The binder, a nanobody, covers a strand edge and a neighbouring glycine-rich loop on its target, argininosuccinate lyase from Paracoccaceae (possibly a single domain of it). This surface offers exposed backbone, hydrophobic side chains and acidic groups.

Target sequence: MIGRSAFTVVALAAMTLPALADDVTFTLSNMSSADLTEFYASPVGNDNWEENILGGGVLSAGASGEVTINGAQGCDYDLRMVFADGDVVEDSSNICDTATYTIQ

Starting nanobody: QVQLVESGGGMVQPGGSLRLSCAASGFDFGSYAMSWVRRAPGKGPEWVSSITSSSDILLYADSVKGRFTISRDNAKNTLYLQMNSLKPEDTALYYCAKISDEGGRVYLDWGQGTQVTVSS

Here is the predicted structure of the unmutated complex.
Amino acid sequence: MIGRSAFTVVALAAMTLPALADDVTFTLSNMSSADLTEFYASPVGNDNWEENILGGGVLSAGASGEVTINGAQGCDYDLRMVFADGDVVEDSSNICDTATYTIQ
Amino acid sequence: QVQLVESGGGMVQPGGSLRLSCAASGFDFGSYAMSWVRRAPGKGPEWVSSITSSSDILLYADSVKGRFTISRDNAKNTLYLQMNSLKPEDTALYYCAKISDEGGRVYLDWGQGTQVTVSS
């Protein structure tokens, strides 16, 4: 009988199931004075995306929208927000515990 | 060469449903986030919804959340907007849109739009 801890750790790492995952939904609230023109979200520690999620849309100053992340890869996400006045805000958030992410 | 052709608009009563389509060509559709934007009579453009290239992230303006569903079929190069529980304030010309970055220049592309009219 073999109780190799290294083998057990590999088997647990191989438990990365397909993301039949819970969708995570939160409100993105732009309470700043500038229109949000680009929005990016990625899991913390992951750097393989570059999509502007707004895709040509604009979240106006004072407006809010709902973000749904299908099959979220954990709860900690990096966010990048680019505004019409040229400001850039980068942050990290626990999207599972955040009902509303507010930009001020 | 980017072409976006919206369709599926029409006249419906309040509470009705419509499904909009946007046929895309001239670019690698599956590599870009896409959005729906609408323009109501006498108003400027209003963002409605966005979807990432793989559909893993969906965004909705608060005015449409819970009623509209964005989706895409990358095999057919088509973007969709399912609109349920339509209200008169949803009356607008609906466009699909994308942003391109070519040679350091940013381009916004959208189609001709499809008219949605919600009235009794």
């Amino acid at each position: 009988m073999i109780g190799r801890s290294a083998f057990t750790v590999v088997a647990l790492a191989a438990m990365t199931l397909p993301a039949l995952a819970d969708d995570v939904t939160f409100t993105l609230s732009n309470m700043s004075s500038a229109d949000l023109t680009e929005f990016y979200a990625s899991p913390v520690g992951n750097d393989n995306w570059e999509e502007n999620i707004l895709g040509g849309g604009v979240l106006s100053a004072g407006a809010s929208g709902e973000v749904t992340i299908n099959g979220a890869q954990g709860c900690d996400y990096d966010l990048r927000m680019v505004f019409a006045d040229g400001d850039v805000v980068e942050d990290s958030s626990n999207i599972c515990d955040t009902a509303t992410y507010t930009i001020q | 060469q980017v072409q976006l052709v919206e369709s599926g608009g029409g006249m419906v009563q309040p509470g009705g449903s419509l499904r909009l389509s946007c046929a895309a060509s001239g670019f690698d559709f599956g590599s870009y986030a896409m959005s729906w934007v609408r323009r109501a009579p006498g108003k400027g453009p209003e963002w409605v919804s966005s979807i990432t290239s793989s559909s893993d992230i969906l965004l909705y303006a608060d005015s449409v959340k819970g009623r509209f569903t964005i989706s895409r079929d990358n095999a057919k190069n088509t973007l969709y907007l399912q609109m349920n529980s339509l209200k008169p304030e949803d009356t607008a010309l609906y466009y699909c849109a994308k942003i391109s970055d070519e040679g350091g220049r940013v381009y916004l592309d959208w189609g001709q739009g499809t008219q949605v009219t919600v009235s009794s």

All structures and binding changes here are computed predictions, not measurements. Numbering is sequential along each chain, and residues belong to the binder unless marked as the target's. Each variant is built on, and compared with, the baseline: the best design so far.

Problem: In CDR1, Ala33 grazes target Glu51, Asn52 and Gly55; in CDR2, Leu59 rests against target Ile53, Leu54 and Val67. Evaluate p.Ala33Ile + p.Leu59Gln: better binder, worse binder, or equivalent?

Solution: A far worse predicted binder, with no reliable pose. Glutamine may suit the hydrophobic patch poorly, or isoleucine may crowd the loop.

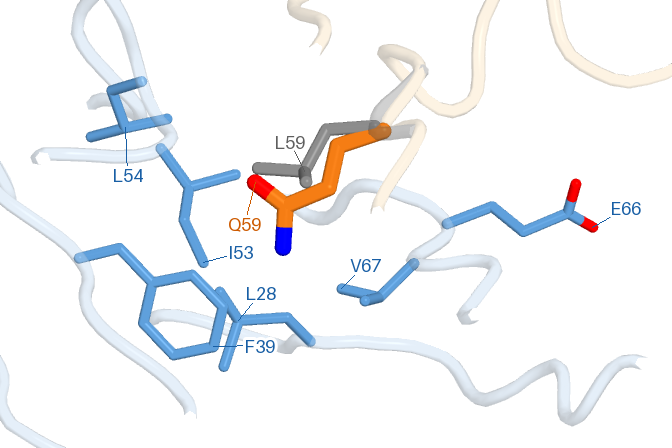
The p.Leu59Gln substitution, laid onto the earlier pose near target Ile53, Leu54 and Val67, with the old side chain gray, the new orange and the target's residues blue. The close-ups each come from a single predicted structure, whose polar contacts are dashed; the text goes by what most predictions agree on, which may be fewer bonds.

Problem: In CDR2, Ser55 and Leu58 hydrogen-bond through their backbones to target Asn70 and Thr68, respectively. Does p.Ser55Gln + p.Leu58Asn hold the target more tightly?

Solution: Seemingly not; the predicted grip loosens greatly, and placement becomes uncertain. Asparagine is a poor strand former and may unsettle the backbone pairing, though glutamine could contribute.

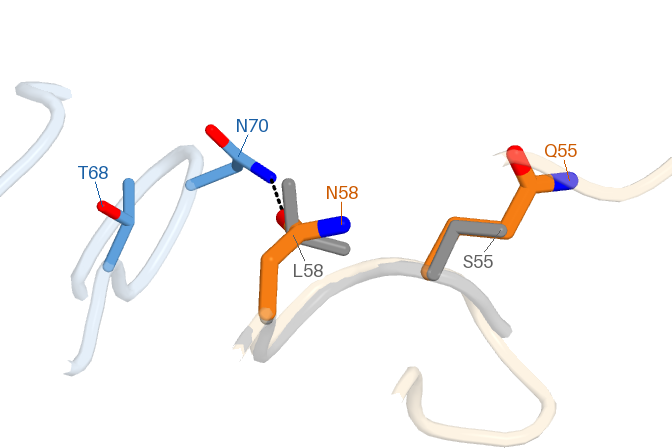
The p.Ser55Gln + p.Leu58Asn pair beside target Thr68 and Asn70.

Problem: Ala33 lies lightly against the target loop, and Leu58 pairs with target Thr68. Is the effect of p.Ala33Arg + p.Leu58Met on affinity enhancing, neutral, or detrimental?

Solution: Strongly detrimental in the prediction, which finds no dependable binding mode. Arginine may be too large here, despite the nearby negative charge of target Glu51.

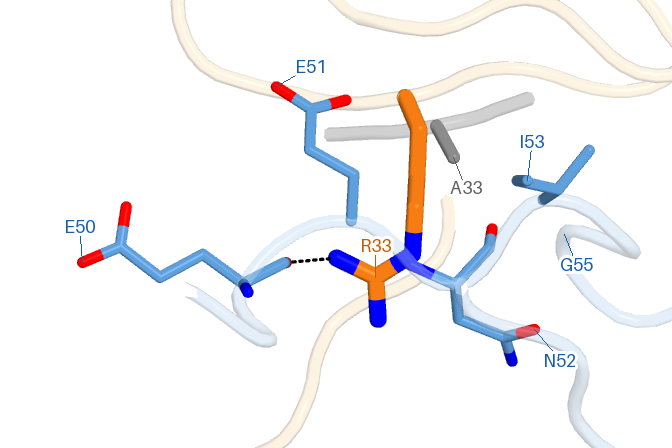
A view of p.Ala33Arg with target Glu51, Asn52 and Gly55.

Problem: CDR2's Asp56 and Leu58 pair with the backbone of target Asn70 and Thr68. Might p.Asp56Ser + p.Leu58Met make a weaker binder?

Solution: Not weaker, just about equivalent, as modelled. Both pairings persist, Ser56 bonds to target Glu50, and Met58 leans on target Thr68 and Asn70, while some loop contacts are lost. Methionine's tolerance here points to arginine as the previous variant's difficulty.

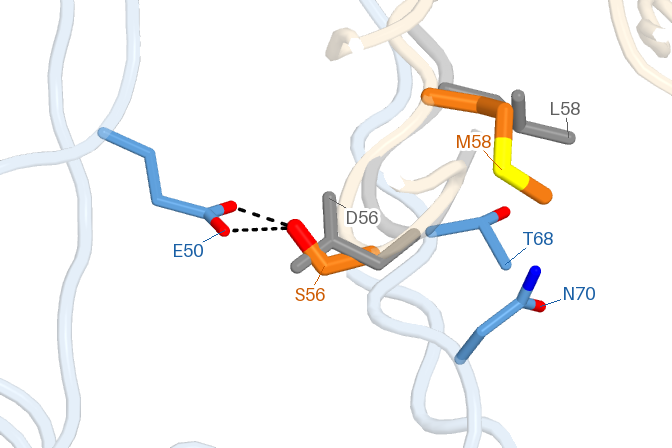
The p.Asp56Ser + p.Leu58Met pair near target Glu50, Thr68 and Asn70.

Problem: Asp56 pairs with target Asn70, while Leu108 in CDR3 just reaches target Gly56. Is binding worse or better with p.Asp56Ser + p.Leu108Gln?

Solution: Neither; predicted binding is essentially unchanged, and the starting design remains the baseline. Gln108 settles against target Gly56, and Ser56 keeps the backbone bond, which apparently does not require aspartate.

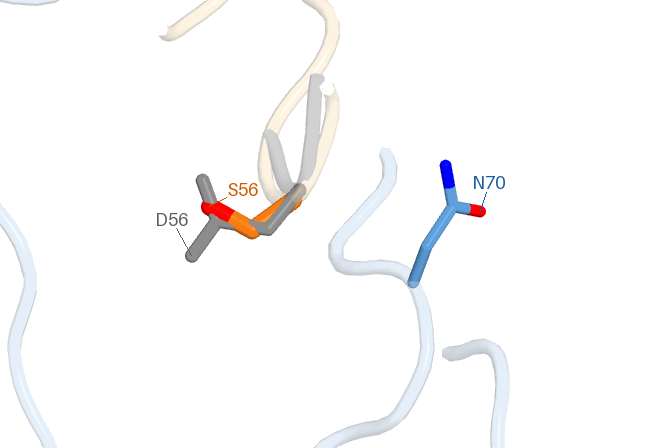
A view of p.Asp56Ser beside target Asn70.

Problem: Ser35 in CDR1 hydrogen-bonds to the backbone of target Gly55, and Ile99 in CDR3 covers target Gly55 and Gly56. Does p.Ser35Asn + p.Ile99Val bind more tightly or more loosely than the baseline?

Solution: More tightly, by prediction, so both substitutions carry forward. Asn35 keeps the bond, and Val99 rests on target Gly55. The smaller valine may fit the loop more comfortably, but the contacts offer no clear explanation.

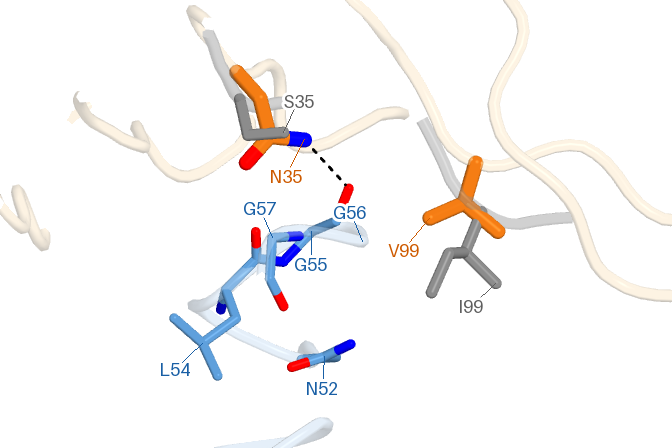
The p.Ser35Asn + p.Ile99Val pair near target Gly55 and Gly56.

Problem: Asp56 pairs with target Asn70 but sits near the like-charged target Glu50; Lys98 in CDR3 skims target Gly55. Evaluate p.Asp56Ile + p.Lys98Arg: better, worse, or equivalent?

Solution: A worse predicted binder. Ile56 keeps the pairing and contacts target Glu50, while Arg98 makes no lasting contact. Despite new bonds elsewhere, Asn35 and Ser50 lose theirs to target Gly55 and Leu54, which may outweigh any relief of repulsion.

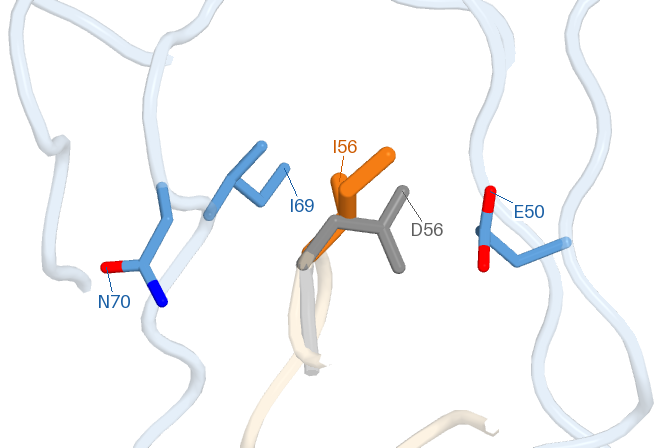
A view of p.Asp56Ile with target Glu50, Ile69 and Asn70.

Problem: In CDR1, Met34 has no stable target contact, and Asn35 bonds to target Gly55. Does p.Met34Leu + p.Asn35Ser hold on more tightly?

Solution: Seemingly yes, in the model, and this becomes the baseline. The restored Ser35 keeps the bond, Leu34 brushes target Gly55, and framework Trp47 gains contact with target Leu59. Leucine may adjust how CDR1 sits. Asn35 appears dispensable, hinting that Val99 mattered in the earlier gain.

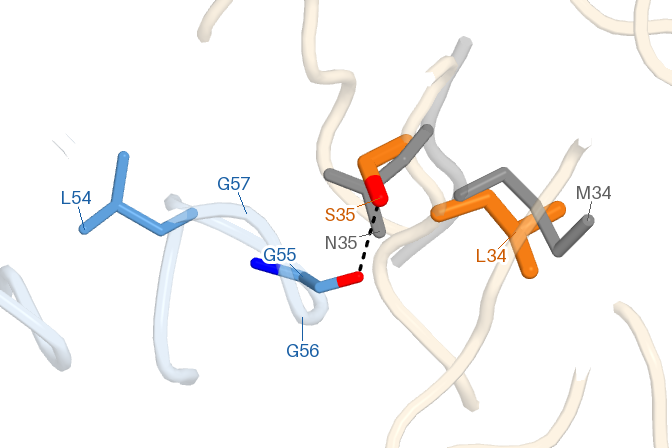
The p.Met34Leu + p.Asn35Ser pair along target Leu54 to Gly57.

Problem: Ser35 bonds to target Gly55, and Leu58 pairs with target Thr68. Classify p.Ser35Gly + p.Leu58His: enhancing, neutral, or detrimental?

Solution: Severely detrimental to predicted affinity, leaving no trustworthy pose. Glycine removes a hydroxyl that holds the loop, and histidine may disturb the strand; either could be responsible.

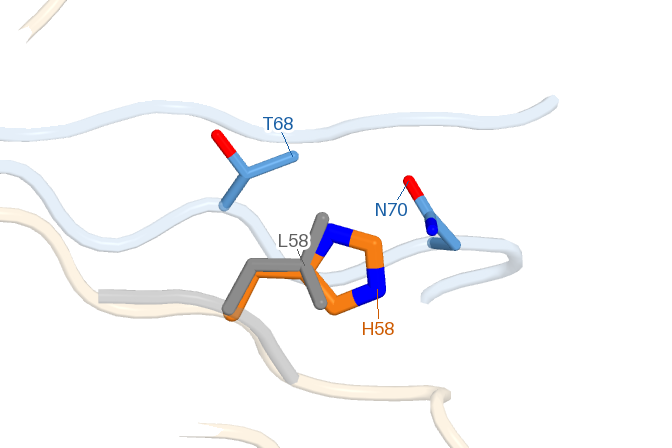
A view of p.Leu58His beside target Thr68 and Asn70.

Problem: Leu34 brushes target Gly55, while Arg105 in CDR3 has no consistent partner on the target. Could p.Leu34Met + p.Arg105Ile make a weaker binder?

Solution: Yes, a weaker one is predicted. Met34 still brushes the glycine, and Ile105 remains unengaged. Val99 gains packing on the loop as Leu108 loses it. The result fits a preference for Leu34, without isolating it.

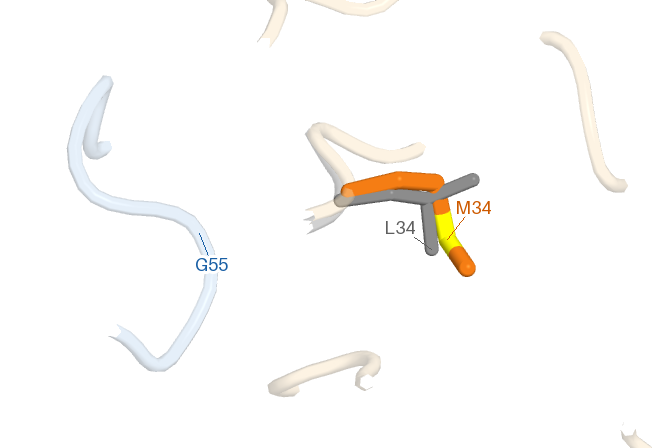
A view of p.Leu34Met near target Gly55.

Problem: Leu34 lies near target Gly55, and Ser50 in CDR2 nestles against target Leu54, bonding to its backbone. Is binding worse or better with p.Leu34Pro + p.Ser50Asp?

Solution: Far worse, as computed. Asp50 touches target Ile53 and Leu54 without that bond, Pro34 has no steady contact, and Ala33 and Ser35 lose their hydrogen bonds to the loop. Proline may distort CDR1, and burying aspartate's charge is probably costly.

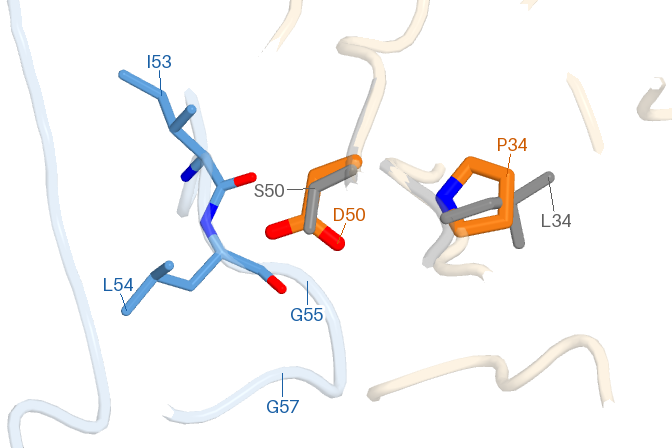
The p.Leu34Pro + p.Ser50Asp pair near target Ile53, Leu54 and Gly55.

Problem: Thr52 in CDR2 presses on target Glu51 and Ile53, and Leu108 on target Gly56. Does p.Thr52Ser + p.Leu108Tyr bind more tightly or more loosely?

Solution: More tightly, the model predicts, and both substitutions join the baseline. Ser52 only grazes its neighbours, while Tyr108 keeps the glycine contact. Ala33 now packs against target Glu51 and Ile53, and Val99 against target Gly55. Serine may let the loop settle closer, or tyrosine's flat ring may suit the glycine backbone.

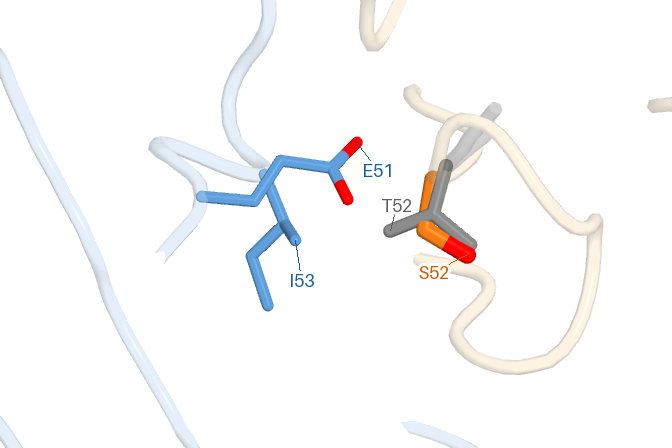
A view of p.Thr52Ser with target Glu51 and Ile53.

Problem: Ser50 bonds to target Leu54, and Ser53 in CDR2 holds target Glu51 through both backbone and side chain. Evaluate p.Ser50Arg + p.Ser53Phe: better, worse, or equivalent?

Solution: A much worse predicted binder, which cannot be placed with confidence. Both substitutions trade a small hydrogen-bonding group for bulk that probably has no room.

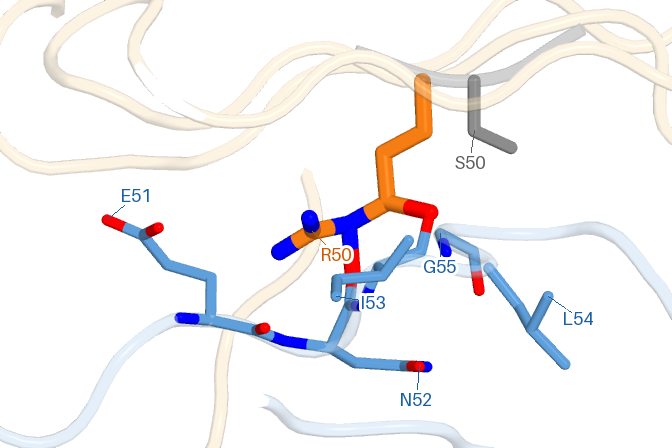
A view of p.Ser50Arg along target Glu51 to Gly55.

Problem: Ala33 fits against target Glu51 and Ile53, with a backbone bond to the former; Leu58 pairs with target Thr68. Does p.Ala33Leu + p.Leu58Asn hold on more tightly?

Solution: Seemingly not; its modelled grip loosens sharply. Leu33 keeps the packing but loses the bond, Asn58 still pairs, and Ser35 lets go of target Gly57. Bulk at position 33 may displace the loop, although Asn58 also featured in an earlier large loss.

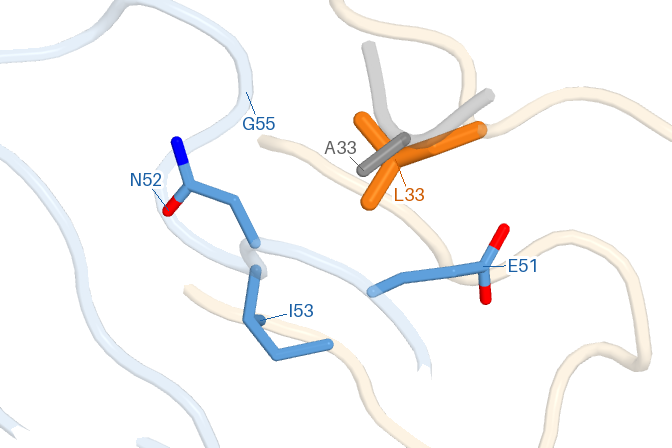
A view of p.Ala33Leu with target Glu51, Asn52 and Ile53.

Problem: Ala33 contacts target Glu51 and Ile53, and Asp56 pairs with target Asn70. Classify p.Ala33Ser + p.Asp56Asn: enhancing, neutral, or detrimental?

Solution: Neutral for predicted affinity, so the baseline stands. Ser33 adds hydrogen bonds to target Glu51 and Asn52, and Asn56 keeps the pairing. Serine seems small enough to fit, but its new bonds may merely replace bonds to water.

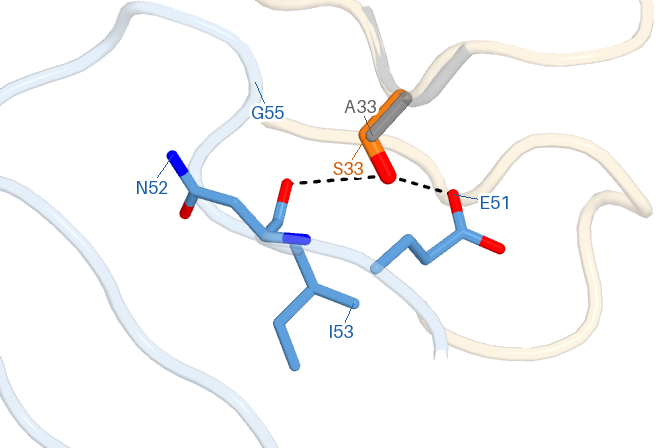
A view of p.Ala33Ser with target Glu51, Asn52 and Ile53.

Problem: Ser52 skims target Glu51 and Ile53, while Ile57 in CDR2 rests on target Ile53 and Ile69. Might p.Ser52Pro + p.Ile57Tyr make a weaker binder?

Solution: Yes, far weaker by prediction, with no convincing pose. Proline may bend CDR2 out of shape, or tyrosine may overfill the space.

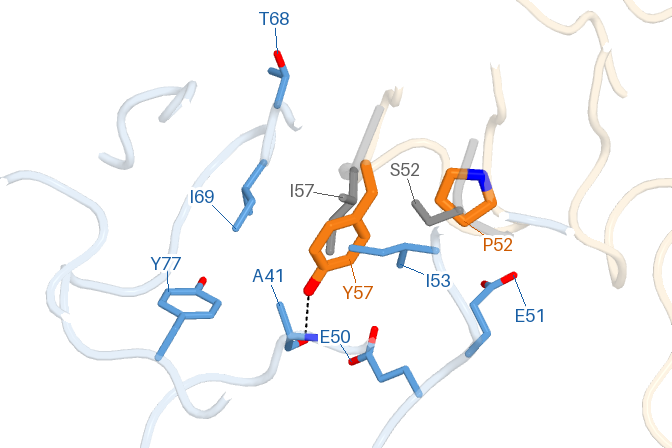
The p.Ser52Pro + p.Ile57Tyr pair near target Glu51, Ile53 and Ile69.

Problem: Ile57 contacts target Ile53 and Ile69, and Ala97 in CDR3 scarcely reaches target Gly55. Is binding worse or better with p.Ile57Ser + p.Ala97Ser?

Solution: Neither; computed binding is about the same, and the baseline stays. Ser57 retains contact with target Ile53, and Ser97 lightly meets target Gly55 and Gly56. Packing against target Ile69 appears dispensable.

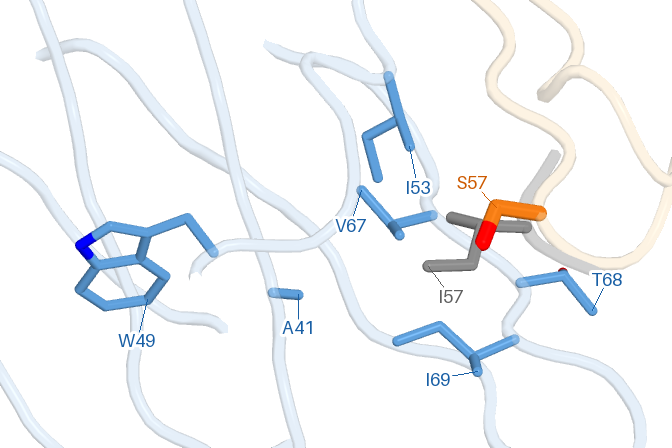
A view of p.Ile57Ser with target Ile53, Val67 and Ile69.

The best design overall is p.Met34Leu + p.Thr52Ser + p.Ile99Val + p.Leu108Tyr. It is predicted to bind far better than the start, with a confidently modelled interface.

Final sequence: QVQLVESGGGMVQPGGSLRLSCAASGFDFGSYALSWVRRAPGKGPEWVSSISSSSDILLYADSVKGRFTISRDNAKNTLYLQMNSLKPEDTALYYCAKVSDEGGRVYYDWGQGTQVTVSS

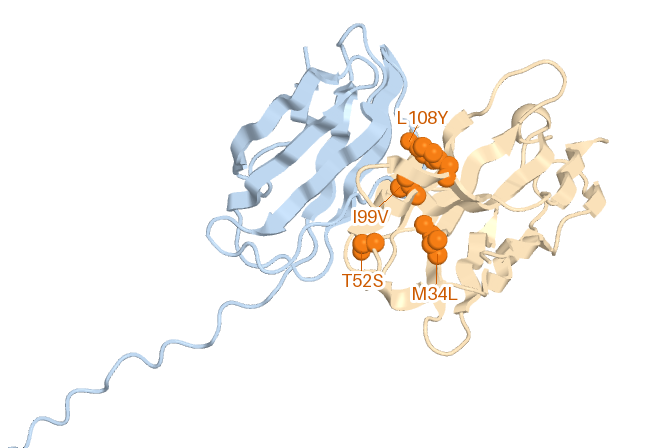
The final complex, with the target pale blue, the binder pale orange and side chains that differ from the start as orange spheres.

The predictions favor a binder that pairs with the target's strand and fits closely around its loop. The backbones of Asp56, Leu58, Tyr60 and Asp62 bond to target Asn70, Thr68, Glu66 and Ser64. Position 56 tolerates serine or asparagine, and position 58 methionine. Trp47, Ile57 and Leu59 supply hydrophobic packing, though position 57 also accepts serine.

Against the loop, the predictions favor small residues: alanine or serine at 33, serine at 52, and hydrogen-bonding serines at 35, 50 and 53. Val99 and Tyr108 cover the target's glycines, with Leu34 nearby. They argue against bulk at 33, 50, 53 or 57, charge at 50, proline at 34 or 52, glycine at 35, asparagine or histidine at 58, and glutamine at 59. Because substitutions come in pairs, these individual preferences remain inferences.